# Mutations at a nanobody interface with tyrosine decarboxylase

The starting design is a 122-residue nanobody that sits across two helical stretches and an adjoining loop of a flowering plant (Mesangiospermae) tyrosine decarboxylase.

Target sequence: MWLVLRCYGIQGLRDHIRSHVRMAEAFEKMVKADERFKVVTDRKFALVCFRLRSQDKFGGADKQAANRLNRRLLEEVNAATSGPYMSSATVGGMFILRCAIGSTLTEEHHVSDAWKVVQDQATIILRNN

Starting nanobody: QVQLVESGGGSAQPGGSLRLSCAVSGSNFYILKAGWFRQAPGKQRELVARIGSSGLRTNYADSVKGRFTISRDNGWNTVYLQSNSLKPEDSAVYYCNVKILDLSDFEDYEYWGQGTQVTVSS

Structure prediction before any mutation:
Amino acid sequence: MWLVLRCYGIQGLRDHIRSHVRMAEAFEKMVKADERFKVVTDRKFALVCFRLRSQDKFGGADKQAANRLNRRLLEEVNAATSGPYMSSATVGGMFILRCAIGSTLTEEHHVSDAWKVVQDQATIILRNN
Amino acid sequence: QVQLVESGGGSAQPGGSLRLSCAVSGSNFYILKAGWFRQAPGKQRELVARIGSSGLRTNYADSVKGRFTISRDNGWNTVYLQSNSLKPEDSAVYYCNVKILDLSDFEDYEYWGQGTQVTVSS
């Protein structure tokens, strides 16, 4: 009895973690499918790190402009009523967005809804740039 | 669970236009990318145009660049190919291809349409 309860509890925790990892894999696939974005590092557990690509139309990367766009994107997404609450980091001079999947948002439509908000804000920001 | 319905094919004169449509229907999916391919008799299927999930980034085969325009309507999950300045060498069966993320199992799947014939008289 005791061993069965411990095994069930451990398996239950493992299943919970696997669900969040698969939701993060789905989010990462959505990010990769939008050509405006780049996944910056390999996904680790339920964390996806990504950014808007640099707009280097003239062969030179303007890192400061790209960082300003990504900072603005984070601000607008985090201010949106239904948007995900993301954090940031600076890696090699690049401002990146960090989305940690696995909050109380455990259903599949929450992941796609969150990504939709990110995409919509990016469209607005890039249109006005 | 996902179905593709292609339409808009048919006959045209050289210099004419056709608009191909590919309606993607089903539940709990997200379109990762979509494209149009074509296959003439005795030839391999070739990419004509591709569009990303944003609807803003496109890629075209050199043979159709400047004449064909791919677009999508995110509200209806429909992908279009506006084919202008048609030539006899554009005659082929055109296939819609989509890659989707199934939101119920979080796996990706590839779907092909049944094909629609485009014939440009010589």

All structures and effects described here are computed predictions, untested by experiment. Numbering is sequential along each chain rather than by an antibody scheme, and residues belong to the binder unless marked as the target's.

In CDR1, the first binding loop, Tyr30 rests against target Met30 and Trp115. CDR2 meets the target from Ala33 to Arg36. CDR3 lays Leu101, Leu103 and Phe106 on the helices, while Glu107 and Asp108 form salt bridges with target Arg22 and Lys29, respectively.

## CDR2 and the flanking contacts

The first mutant has valine in place of Leu32, which touches target Lys29 and Ala33, and glutamine in place of Arg57, which lies against target Glu35. With these mutations, the binder is predicted to bind far more loosely than the starting design. No reliable pose emerges, so altered packing and the loss of a positive charge near an acidic residue both remain possible causes.

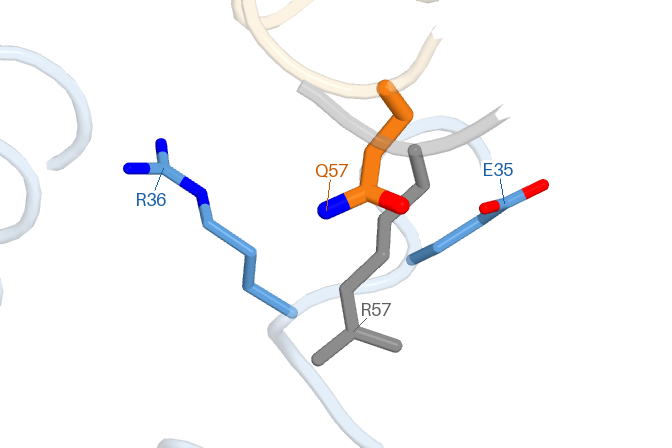
Glutamine in place of Arg57 near target Glu35 and Arg36, with the old side chain gray, the new one orange and target residues blue. Each close-up shows one of several predicted models, with close polar atoms joined by dashes; some don't hold up in repeat predictions, and the text doesn't count them.

Arginine in place of Ser54 and tyrosine in place of Leu56 change residues that both contact target Arg36. The predicted effect on binding is unfavorable. The mutant cannot be placed with confidence, though added bulk or charge repulsion beside that arginine could be responsible.

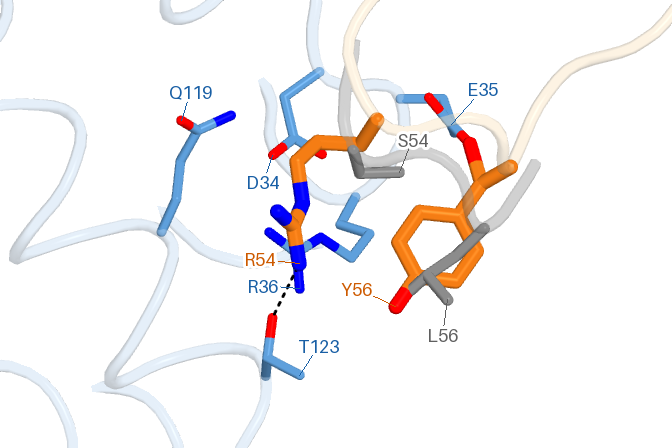
Arginine in place of Ser54 and tyrosine in place of Leu56, with target Asp34, Glu35 and Arg36.

Another mutant carries alanine in place of Gly52, which grazes target Glu35, and phenylalanine in place of Leu101, which sits on target Ala26 and Met30. It is expected to hold the target far less well than the working design, still the starting sequence. Its binding geometry is uncertain, and either enlarged side chain may lack room.

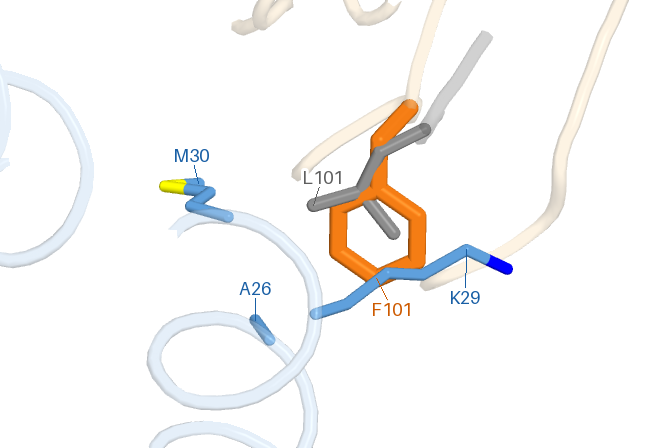
Phenylalanine in place of Leu101, with target Ala26, Lys29 and Met30.

Tyrosine in place of Arg57, beside target Glu35, comes with tryptophan in place of Asp108, the salt-bridge partner of target Lys29. The computed verdict is strongly detrimental. No dependable pose is found. Each mutation trades a complementary charge for an aromatic ring, which may explain the loss.

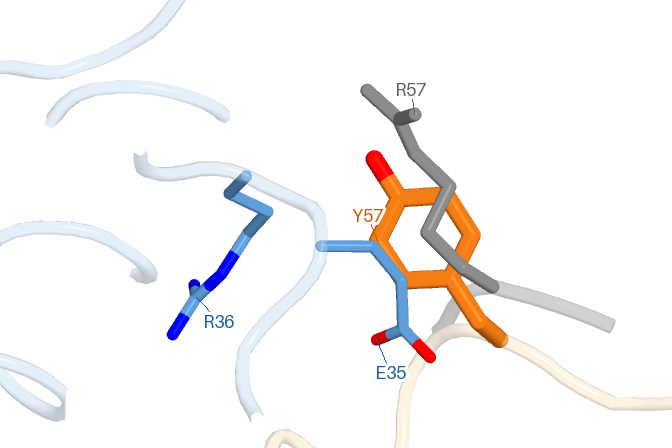
Tyrosine in place of Arg57, with target Glu35 and Arg36.

## CDR1 and CDR3 on the helices

The next mutant combines phenylalanine in place of Tyr30 with arginine in place of Ser104. Besides its packing, Tyr30 hydrogen-bonds to target Trp115 and Gln119, whereas Ser104 has no persistent contact. Once both mutations are made, the binder is predicted to bind more tightly, and this becomes the working design. Phe30 still rests on target Met30 and Trp115, suggesting that the hydroxyl is dispensable. Arg104 finds no steady partner, so the contacts neither explain the gain nor assign it to one mutation.

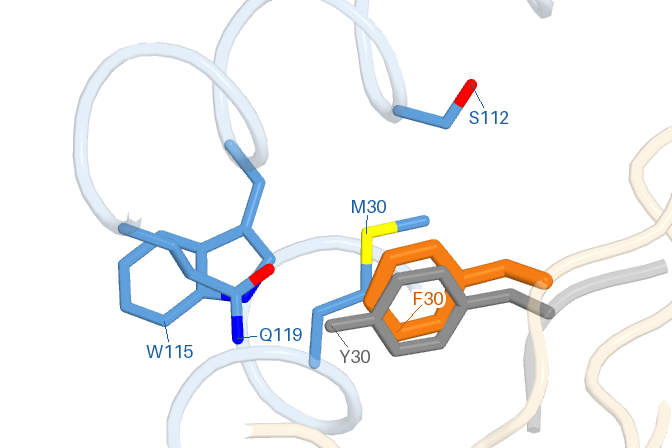
Phenylalanine in place of Tyr30, with target Met30, Trp115 and Gln119.

Serine in place of Leu32, now resting on target Ala33, is paired with isoleucine in place of Phe106, which touches target Arg22, Met23, Ala26 and Glu108. The modelled effect on binding is negligible, and neither mutation is kept. Ser32 only brushes target Ala33, while Ile106 lies on target Glu25, Ala26 and Lys29 and retains a backbone hydrogen bond to that lysine. Leu101 gains packing as Ser53, Leu103 and Asp108 lose some, so the changes may cancel.

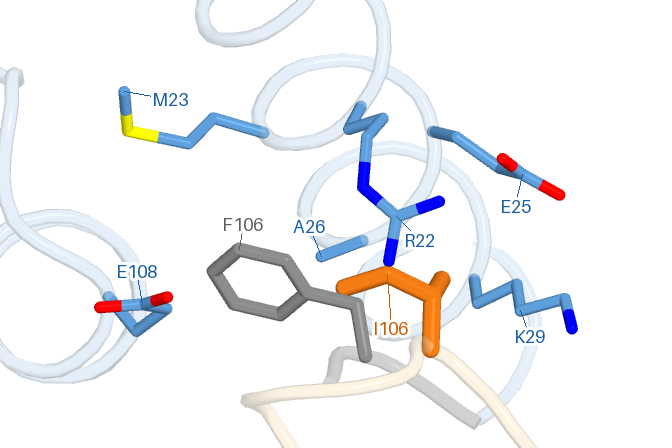
Isoleucine in place of Phe106, with target Arg22, Glu25, Ala26 and Lys29.

## Around target Lys29 to Arg36

Isoleucine in place of Ser53 alters a residue hydrogen-bonded to the backbone of target Ala33, and arginine in place of Asp108 reverses the charge facing target Lys29. The binder bearing both is expected to attach far less well than the working design. Its pose is unresolved, but losing the serine hydroxyl and repelling the lysine are both plausible costs.

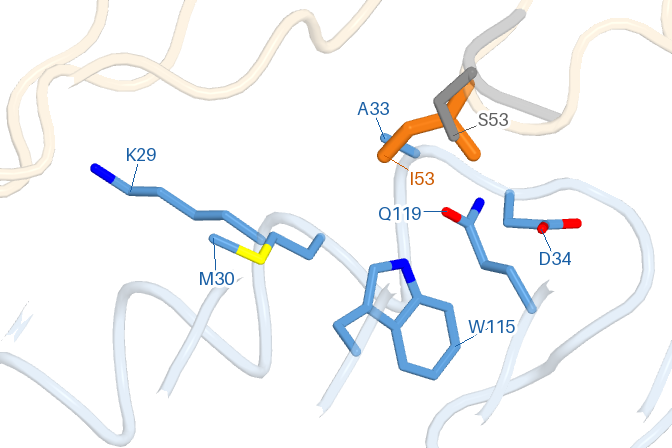
Isoleucine in place of Ser53, overlaid on the earlier design's pose, with target Ala33, Asp34 and Gln119.

Glycine in place of Ser54 removes a side chain that touches target Arg36. The mutation is computed to be beneficial and joins the working design. Gly54 only skims the target from Ala33 to Arg36 and at Gln119, and Leu56 takes over from Arg57 against target Glu35. Greater backbone freedom may let CDR2 settle differently.

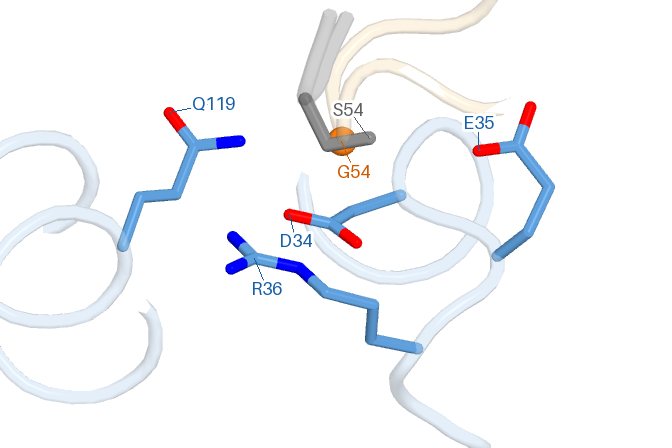
Glycine in place of Ser54, with target Asp34, Glu35, Arg36 and Gln119.

Lysine in place of Ser53 is then combined with lysine in place of the lightly engaged Gly54. Here Ser53 contacts target Ala33 and Asp34 and hydrogen-bonds to target Gln119. With the lysines installed, predicted binding is much looser. No clear pose results, and the long, positively charged side chains may fit poorly near target Arg36.

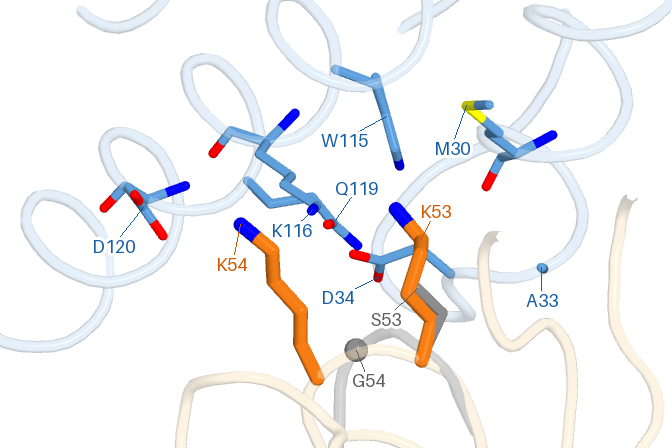
Lysines in place of Ser53 and Gly54, overlaid on the earlier design's pose, with target Ala33, Asp34, Lys116 and Gln119.

Isoleucine in place of Leu32 reshapes the side chain on target Ala33 without changing its size. The predicted effect is strongly unfavorable, and the binder cannot be positioned reliably. Isoleucine and the earlier valine both branch next to the backbone, unlike leucine or the apparently tolerated serine, so that branching may be the difficulty.

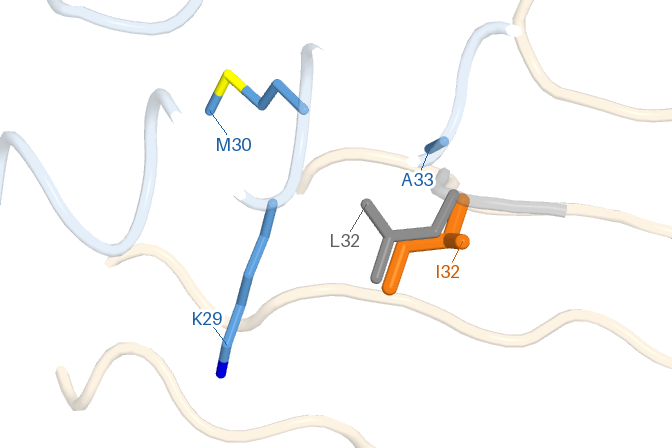
Isoleucine in place of Leu32, with target Lys29, Met30 and Ala33.

Serine in place of Gly54 restores the original residue at a glancing contact, while valine in place of Phe106 removes the ring from target Arg22, Met23, Ala26 and Glu108. This binder is expected to hold the target better than the working design, and replaces it. Ser54 hydrogen-bonds to target Glu35 and touches target Arg36. Val106 fits against target Arg22, Glu25, Ala26 and Lys29, keeping its backbone bond to the lysine. Ser53 loses some contact with target Ala33, but framework Gly75 gains a backbone hydrogen bond to target Lys116.

Only Val106 separates this mutant from the earlier working design that carried Phe30 and Ser54, so valine is favored over phenylalanine in that background. A compact side chain may sit more closely against the helix.

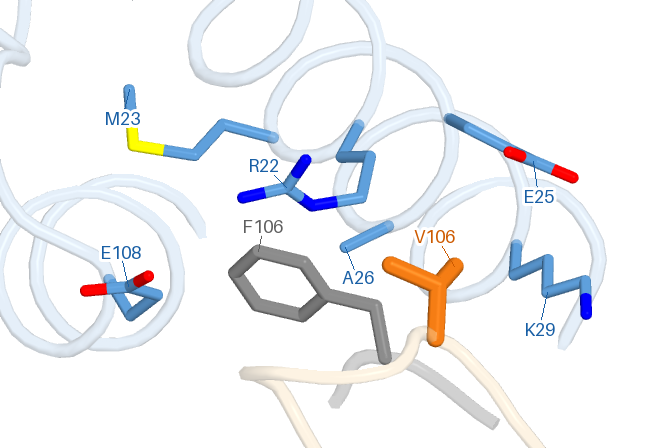
Valine in place of Phe106, with target Arg22, Glu25, Ala26 and Lys29.

## Along target Glu108 to Gln119 and the neighboring loop

Tyrosine in place of Asn28, which just reaches target Glu108 and His109, accompanies arginine in place of Ser54, the partner of target Glu35 and Arg36. The computed verdict is severely detrimental. Tyr28 lies on target Glu108. Arg54 forms a salt bridge with target Asp120 but approaches the positive charge of target Lys116, and the backbone bonds from Ser53 and Gly75 disappear. Repulsion and lost bonds may outweigh the new bridge, although the tyrosine could also contribute.

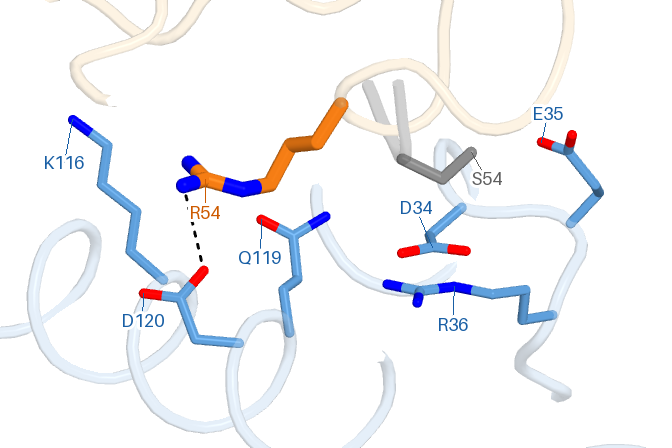
Arginine in place of Ser54, with target Glu35, Arg36, Lys116 and Asp120.

The next mutant has arginine in place of Ser53, which hydrogen-bonds to target Ala33 and Gln119, and alanine in place of Arg57, which contacts target Glu35. With both present, the binder is predicted to bind far more weakly. Arg53 touches target Ala33 and Asp34 and bonds to target Gln119, but the bond to the alanine backbone is gone, and Ala57 has no lasting contact. Phe30, Gly75 and Leu103 also lose contacts, which gains at Leu101 and Asp108 apparently cannot offset.

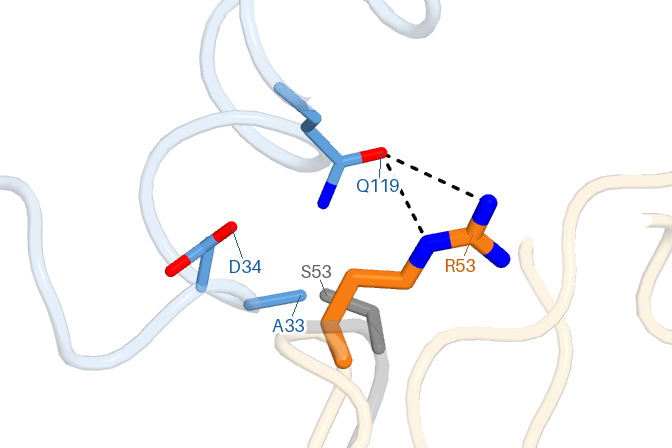
Arginine in place of Ser53, with target Ala33, Asp34 and Gln119.

Histidine in place of Leu103 changes the residue lying on target Glu108 and Ser112. The modelled effect on binding is unfavorable. His103 keeps those contacts, reaches target Met30 and hydrogen-bonds to the backbone of target Glu108. The contacts do not explain the decline, though partly burying a polar ring may carry a cost.

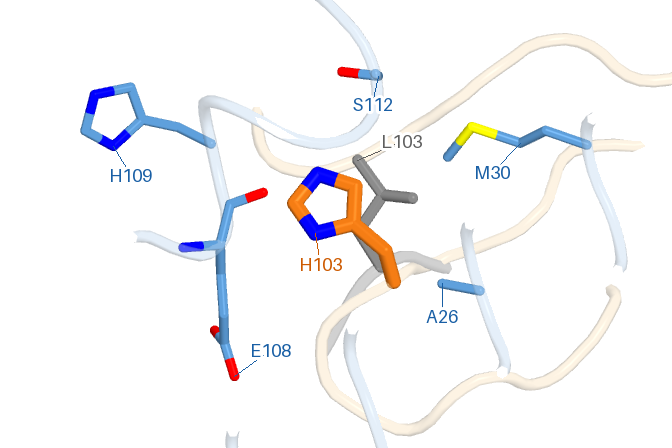
Histidine in place of Leu103, with target Met30, Glu108 and Ser112.

Isoleucine in place of Phe30 exchanges the ring on target Met30, Trp115 and Lys116 for a branched aliphatic group. This binder is expected to grip the target far less well than the working design. Ile30 touches target Met30 and Ser112 but no longer the tryptophan or lysine, and the Gly75 bond is lost. An aromatic ring probably supplies the reach and flat surface this patch needs.

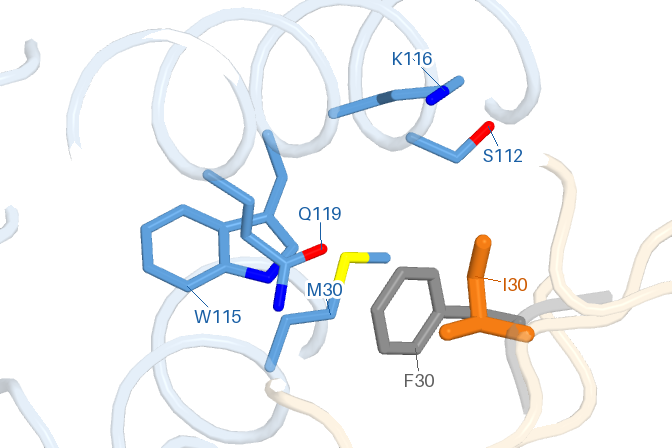
Isoleucine in place of Phe30, with target Met30, Ser112, Trp115 and Lys116.

## The whole interface

The best design carries phenylalanine in place of Tyr30, arginine in place of Ser104 and valine in place of Phe106. Its interface is modelled with confidence, and its predicted binding is far better than that of the starting design.

Final nanobody: QVQLVESGGGSAQPGGSLRLSCAVSGSNFFILKAGWFRQAPGKQRELVARIGSSGLRTNYADSVKGRFTISRDNGWNTVYLQSNSLKPEDSAVYYCNVKILDLRDVEDYEYWGQGTQVTVSS

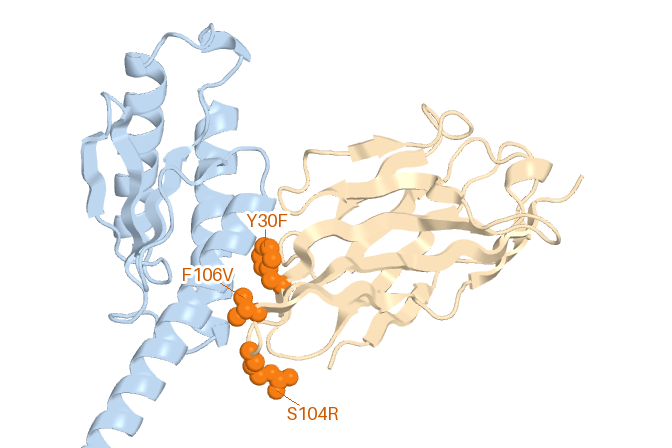
The final complex, with the target pale blue, the binder pale orange and side chains that differ from the start as orange spheres.

On the helices, the predictions favor an aromatic residue at binder position 30 against target Met30 and Trp115, a compact hydrophobic residue at 106 beside target Ala26, and leucine retained at 32, 101 and 103. In CDR2, they favor small residues, serine at 53 and serine or glycine at 54, with Leu56 and Arg57 kept against target Arg36 and Glu35. Arg104 is carried along without a demonstrated role.

The predictions argue directly against isoleucine at binder position 30 or 32 and histidine at 103. Paired mutations suggest, less firmly, avoiding bulky or positively charged residues at 53 and 54, enlargement at 52 or 101, and replacement of Arg57 or Asp108. Overall, they favor side chains that fit the surface over those that merely add a hydrogen bond or salt bridge.